An exposed strand edge offers backbone hydrogen bonds, but a binder that pairs with it must also suit the side chains nearby. On the target studied here, a cupin type-2 domain-containing protein from Actinomycetes, these included bulky tryptophans and acidic loops, so nonpolar and charged surfaces had to be met together. All structures and effects below were predicted by computer, and binding was never measured.

Target sequence: MKYTRSGGQTAPGPADWFTGAVQIDGIRNPDDQSAIGCAHVRFSPGARTAWHHHPKGQTLYVTDGIGLVATREGGVQEIRPGDVVYIEPGEVHWHGATPDRYMAHVAMQEADENGQVVTWLEHVTDEEYGG

Starting minibinder, 94 residues: RRRRYTLSDIRIEPVRRLGEDFFIYATGKIKSDREREPRRFGVIFLIDARGKIRAAATFGELSREEIREIKRQLRPELLRLWRRLRREYERERR

Modelled complex:
Amino acid sequence: MKYTRSGGQTAPGPADWFTGAVQIDGIRNPDDQSAIGCAHVRFSPGARTAWHHHPKGQTLYVTDGIGLVATREGGVQEIRPGDVVYIEPGEVHWHGATPDRYMAHVAMQEADENGQVVTWLEHVTDEEYGG
Amino acid sequence: RRRRYTLSDIRIEPVRRLGEDFFIYATGKIKSDREREPRRFGVIFLIDARGKIRAAATFGELSREEIREIKRQLRPELLRLWRRLRREYERERR
């Protein structure tokens, strides 16, 4: 059994992959025993990920605030606490907070056989974010 | 058949620690011997408490061969930074 006390794991989301202020609390990293990766992610108002995809997909569980998620093919979908979003393997998407409200979610994804969890693409423009 | 890769303009910096794991961001340019111009790349490496290196995240579409080659060429610098970060972390916990 491994115990980690809260509060010691917060890091800012890198600007290369996020727009706006984002704080990330690690929960679990993949290792030799388990491919599961988990983080609790908090988006300030207007903040969002870049476009990205996951080799094994991603599950989001919204914990607080009001968020947005979109795929290349779909429109922007509003998401609220308790909502679950499943993104398919290879599905290019983004997620973040609304312009005027923060949002927090747990993100869960598996590493592939090479240890890769995510591929980051271009930033989401203000036009894409509003649309 | 076998491609050769040149890395240039390398920057390696710590991102953060999560538990005993360290995240290190490496950026630069990569060029195979079959390409005319180098391409920009970014990789976050996760280095665990045992020193095992995983390419956890990439910027852009990199092939498995390209990721493996970036890791191979940067491994000495990644481990050097990782050892320094671990020493600093262990001192702060005293």

In the starting model, the binder's fifth strand ran along target V117 to W120, while other parts of its sheet met target D16, W17 and the loop from N29 to D32. Each round edited the template, meaning the best design up to that point.

## Round 1: Y25S and A57F

Together, Y25S and A57F had a negative predicted effect. Binder Y25, on strand 3, had hydrogen-bonded to target D16 and rested against D16 and W17, while binder A57, on strand 5, had only grazed target V118 and W120. The variant could not be placed reliably. Removing one ring may have left a gap, or adding the other may have caused crowding.

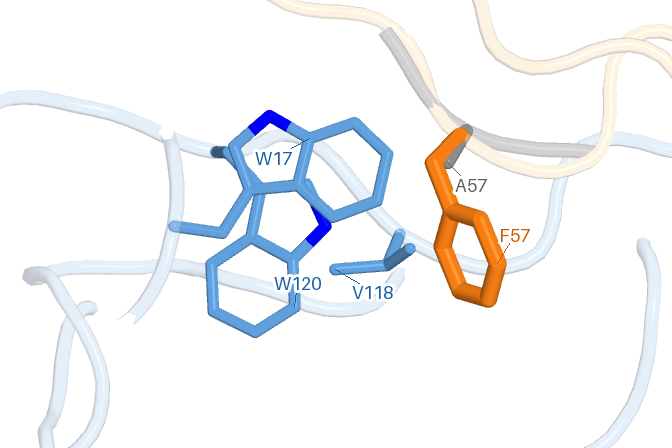
A57F laid onto the template's pose, with the old side chain gray, the new one orange, and target W17, V118 and W120 blue. The close-ups each come from a single predicted structure, whose polar contacts are dashed; the text follows the consensus of the predictions, so the two can differ.

## Round 2: K52N

The predicted effect of K52N was negative. This strand 5 lysine had formed a salt bridge with target D32. Asparagine is shorter and neutral, so lost charge pairing was a plausible cause, although the variant's position was too uncertain to confirm it.

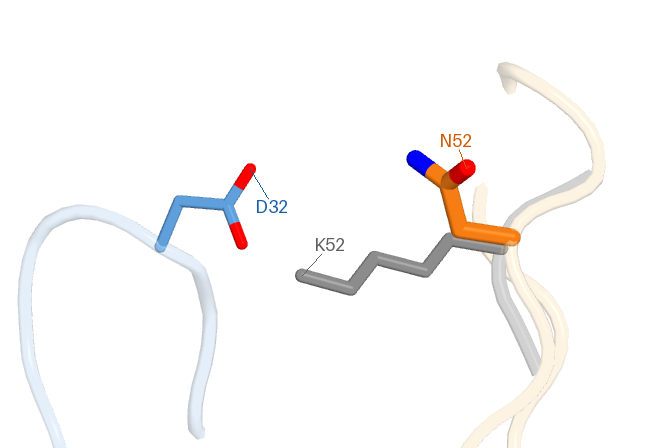
K52N beside target D32.

## Round 3: T6D and L18Q

Combining T6D with L18Q gave a negative prediction. Binder T6, on strand 1, had no consistent partner, whereas L18, on strand 2, had lain against target Q9 and G26. A polar amide may have suited that patch less than leucine, but no dependable arrangement emerged, and neither edit was tested alone.

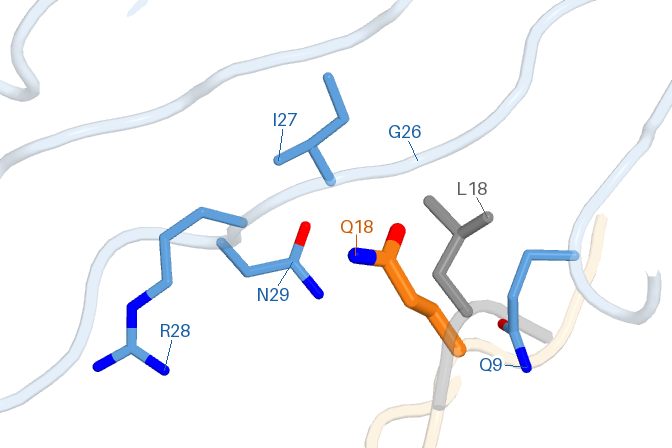
L18Q near target Q9 and G26 to N29.

## Round 4: G60L

For G60L, the computed effect was negative. Binder G60, just past strand 5, had shared a backbone hydrogen bond with target W120. Glycine fits tight spaces and allows backbone angles that leucine disfavors. Either property could have mattered, since the model left the variant's placement unresolved.

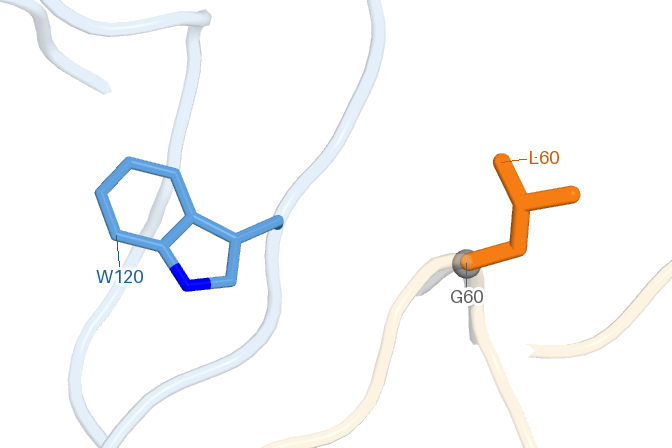
G60L next to target W120.

## Round 5: A57M

A57M had a strongly negative predicted effect. The binder's alanine had made only slight contact with target V118 and W120, and with methionine the model found no convincing fit. Light contact need not mean spare room: a long side chain here probably interfered with the close approach of the paired strands.

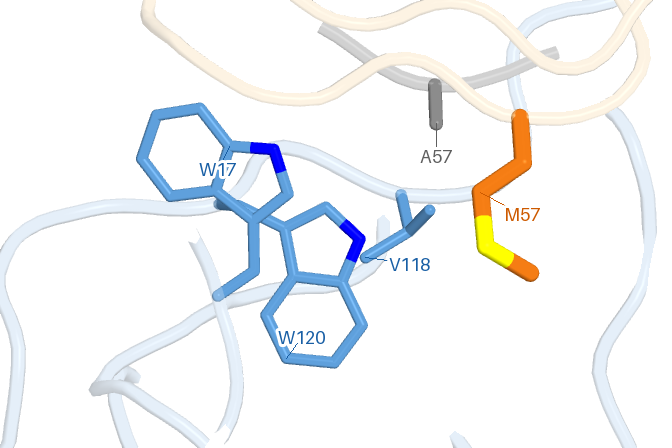
A57M among target W17, V118 and W120.

## Round 6: I44F and T58N

The prediction for I44F with T58N was strongly negative. Binder I44, on strand 4, had leaned on target W17. Binder T58, on strand 5, had hydrogen-bonded to target Q116 and T119, and through its backbone to V118 and W120. Both edits removed beta-branched residues, which favor strands, and the rigid phenyl ring may have fitted poorly. Without a trustworthy structure, the cause stayed open.

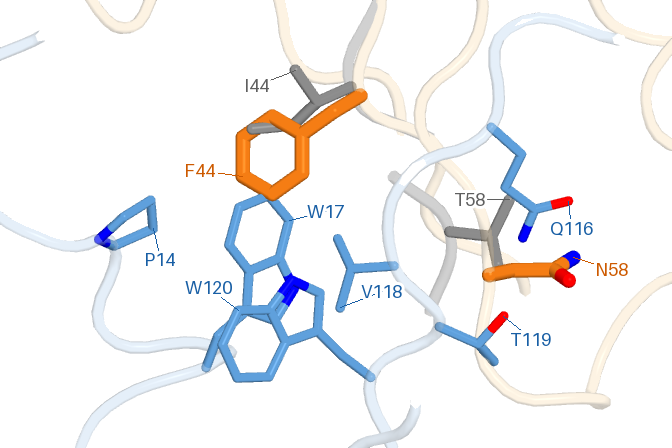
I44F and T58N laid onto the template's pose, with target P14, W17, Q116 and V118 to W120.

## Round 7: F59K

F59K produced a large positive predicted effect and entered the template. On strand 5, phenylalanine had pressed against target W120, whereas lysine only brushed D16, W17 and W120. Elsewhere, binder L18 gained contact with target I27, and binder T58 lost its hydrogen bond to target T119.

These modest changes did not explain so large a gain. A flexible, positive side chain may have suited the space between an aspartate and the tryptophans better than a rigid ring did.

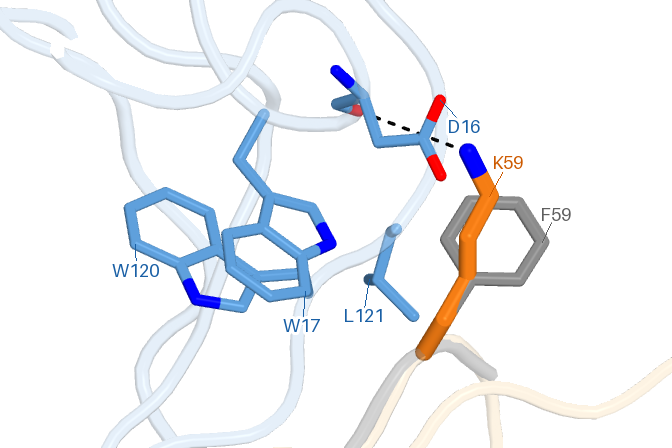
F59K with target D16, W17, W120 and L121.

## Round 8: R54V

With R54V, the modelled effect was negative. On strand 5, valine preserved arginine's contact with target D31 but could not replace its salt bridge to D32. Binder T58 regained its hydrogen bond to target T119, apparently without making up the loss. As in round 2, the acidic loop seemed to prefer a positive partner.

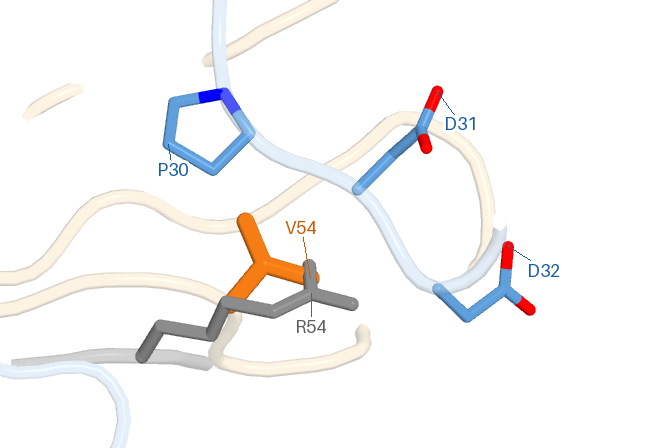
R54V facing target P30, D31 and D32.

## Round 9: D21Q

D21Q was about neutral in the prediction and was not kept. On strand 3, glutamine maintained the hydrogen bond to target N29 and added packing against it. Binder D48 also came near the like-charged target D32. These changes may have offset each other, or each may have mattered little.

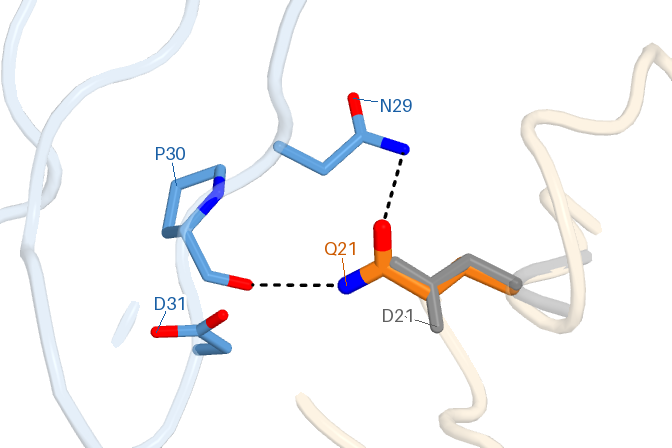
D21Q alongside target N29, P30 and D31.

## Round 10: G19D

The predicted effect of G19D was positive, and the edit was carried forward. The binder's loop glycine had made no lasting contact. Aspartate touched and hydrogen-bonded to target T4, and a backbone hydrogen bond to target Q9 appeared. The gain probably came from extending the interface to a polar patch, where threonine's hydroxyl is a natural partner for a carboxylate.

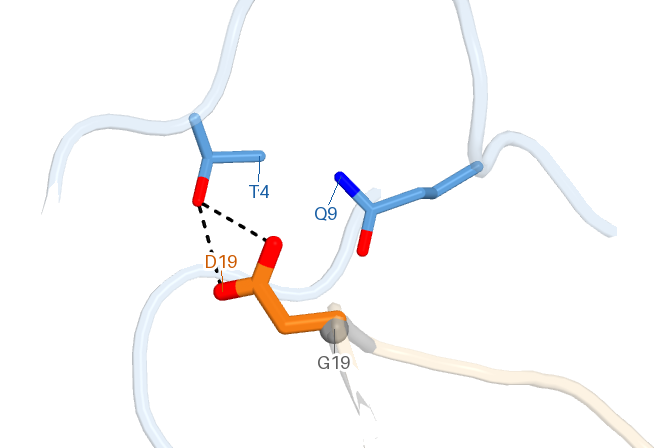
G19D with target T4 and Q9.

## Round 11: I44M and A56V

I44M and A56V jointly had a positive predicted effect, so both joined the template. Binder M44 still lay against target W17, and binder V56, on strand 5, kept the backbone pairing with target V117 and V118. The new contacts arose nearby: binder Y25 hydrogen-bonded to target W17, binder A57 settled against the same ring, and binder K59 against target W120.

Flexible methionine may have let the tryptophan sit more snugly, and valine may have steadied the strand, but their contributions could not be separated.

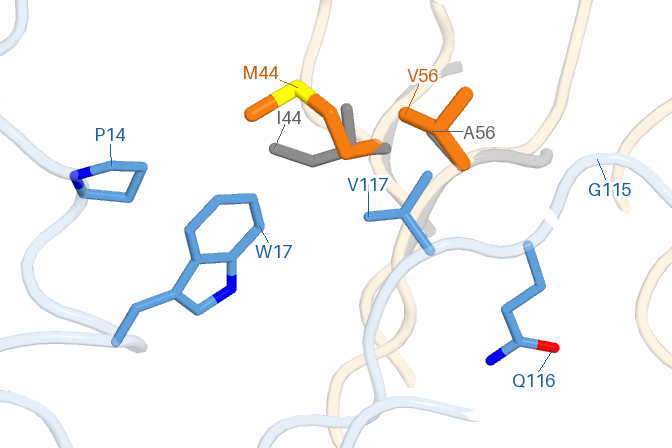
I44M and A56V with target P14, W17 and G115 to V117.

## Round 12: D21E

D21E left the prediction essentially unchanged, and the template retained aspartate. The longer glutamate made the same hydrogen bond to target N29. Taken with round 9, this suggested that the position tolerated differences in length and charge among side chains able to make that bond.

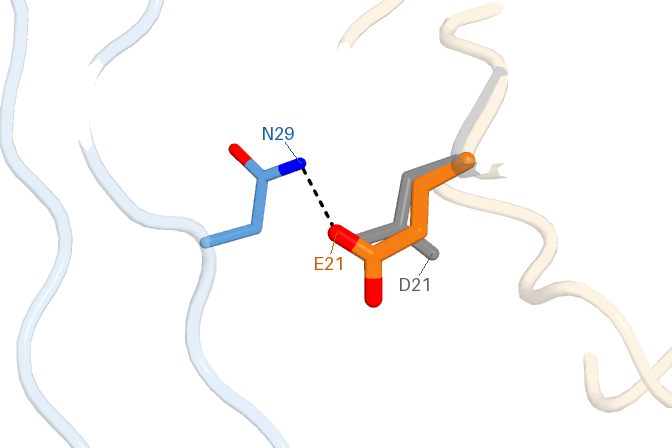
D21E beside target N29.

## Round 13: L18F and T58M

Pairing L18F with T58M had a negative computed effect. At binder position 18, the ring kept target G26 and I27 but exchanged R28 for Q9. Binder M58 retained the backbone pairing, yet merely touched target Q116, where threonine had made a hydrogen bond. Binder D19 traded its hydrogen bond to target T4 for a salt bridge with target K2, and binder E61 lost its bond to target H53. The missing polar contacts may have been costly, though either edit could have been responsible.

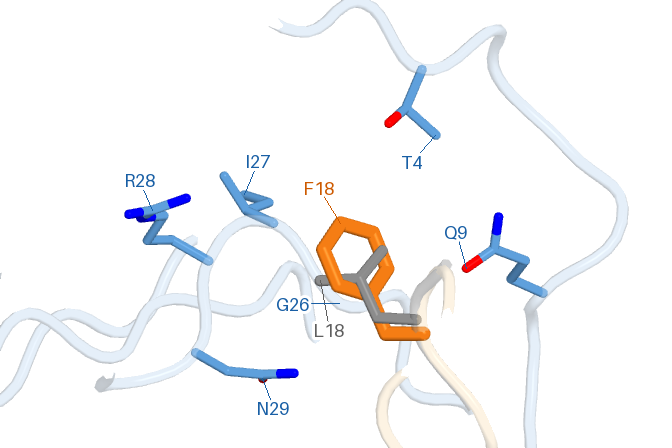
L18F near target T4, Q9 and G26 to N29.

## Round 14: M44Y

M44Y came out negative in the prediction. Tyrosine still reached target W17, but binder A57 no longer did. The stiff, broad ring probably disturbed the fit around that tryptophan. Phenylalanine at this position in round 6 was consistent with that reading, although it had come with another edit.

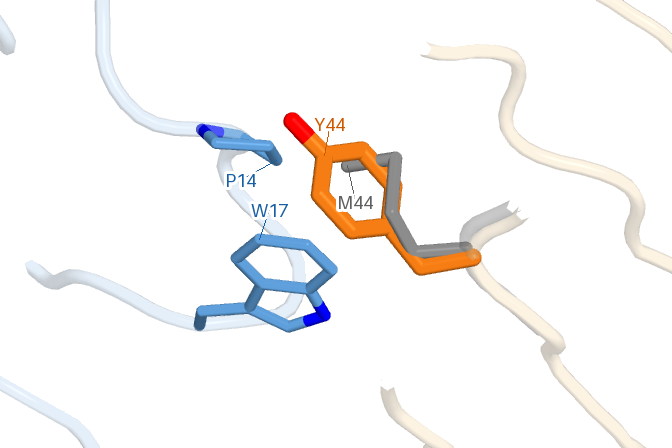
M44Y by target P14 and W17.

## Round 15: L18F and R64M

The net predicted effect of L18F and R64M was roughly neutral, and neither was adopted. Binder F18 again met target Q9, G26 and I27. On helix 1, binder M64 kept arginine's contact with target N114 and added Q116. Target Q116 gained a backbone hydrogen bond with binder A55 but lost its bond to binder T58. Binder R16 also parted from target I24, and binder D19 lost its hydrogen bond to target T4.

The comparison with round 13 cast suspicion on T58M, unless R64M was masking a cost of L18F here.

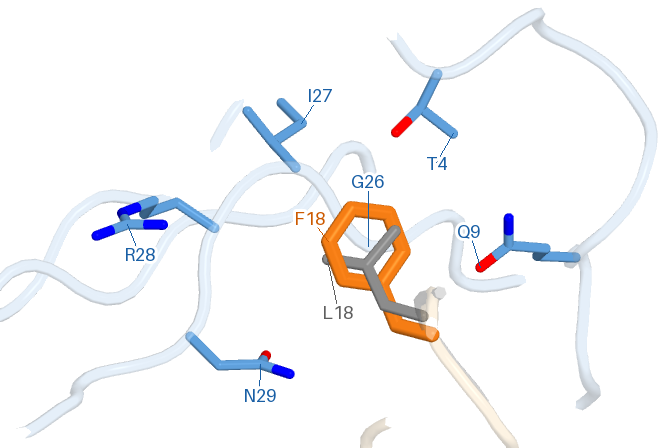
L18F in this variant, with target T4, Q9 and G26 to N29.

## Round 16: I10V and R16S

I10V with R16S made no appreciable difference to the prediction, so the template stood. Binder position 10, in a loop, had no regular target contact with either residue. On strand 2, binder R16 had lain across target A11 and I24, whereas serine scarcely reached A11. Binder V15 also lost contact with target P14. This part of the interface therefore seemed to contribute little.

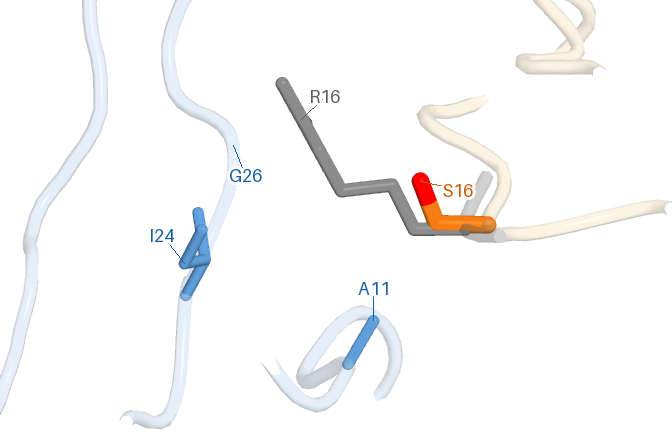
R16S near target A11, I24 and G26.

## Round 17: A57W

For A57W, the predicted effect was strongly negative. Alanine had rested on target W17, and tryptophan reached V117 and V118 as well. Binder V56 added a backbone bond to target G115 and contact with Q116, and binder L18 reached target Q9. However, binder V15 and R16 lost target P14 and I24, respectively, and binder D19 lost its hydrogen bond to target T4.

The bulky ring had probably shifted the binder's seating. Added contacts did not ensure a better fit, and every variant that enlarged this alanine fared worse.

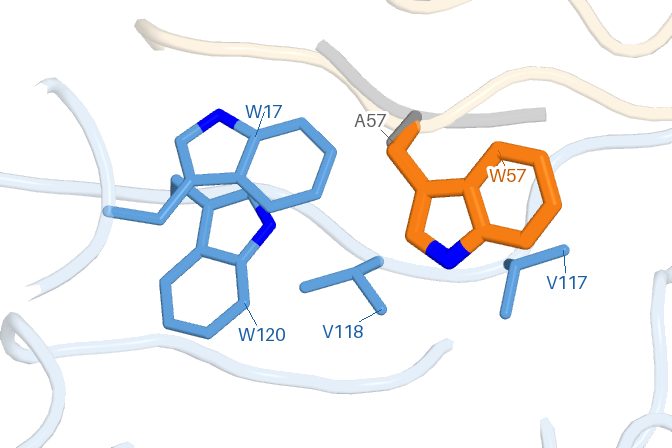
A57W among target W17, V117, V118 and W120.

## Round 18: Y25F

Y25F yielded a negative predicted effect. The ring still lay against target D16 and W17, but without the hydroxyl its hydrogen bonds to them vanished. Binder K59 exchanged its bond to the backbone of target D16 for a salt bridge with that residue, and binder V15 and R16 lost contact with target P14 and I24. Tyrosine's value thus appeared to lie partly in its polar tip.

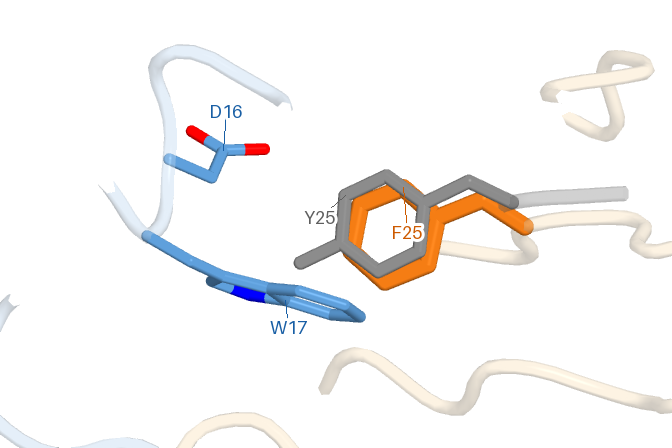
Y25F against target D16 and W17.

## The final template

The best design was the round 11 variant, which carried G19D, I44M, A56V and F59K. It ranked far above the start, and its interface was predicted with confidence.

Final sequence: RRRRYTLSDIRIEPVRRLDEDFFIYATGKIKSDREREPRRFGVMFLIDARGKIRAVATKGELSREEIREIKRQLRPELLRLWRRLRREYERERR

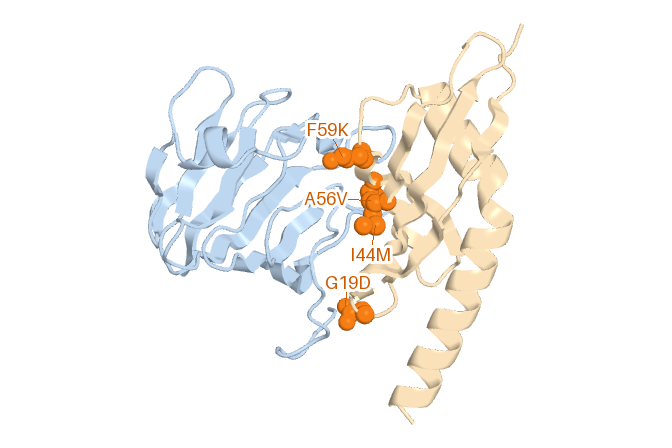
The whole final complex, with the target pale blue, the binder pale orange and the side chains that differ from the start as orange spheres.

The predictions favored a binder whose positions 56, 58 and 60 paired through the backbone with target V117, V118 and W120. Valine, threonine and glycine served there, with a small alanine at 57. At binder position 59, lysine was much preferred to phenylalanine. In the final model it lay along target W120 and hydrogen-bonded to the backbone of target D16 and L121.

Around target D16 and W17, the favored arrangement had a tyrosine at binder position 25 and a nonaromatic hydrophobic residue at 44, with methionine supported only in combination with V56. Positive side chains at binder positions 52 and 54 complemented target D32, aspartate at 19 engaged target T4, and leucine at 18 covered target G26 to R28. Binder position 21 accepted aspartate, glutamate or glutamine opposite target N29.

The clearest predicted liability was bulk at binder position 57. The models also disfavored an aromatic ring at 44, leucine at 60, loss of the hydroxyl at 25, and removal of the positive charges facing the target's acidic loop.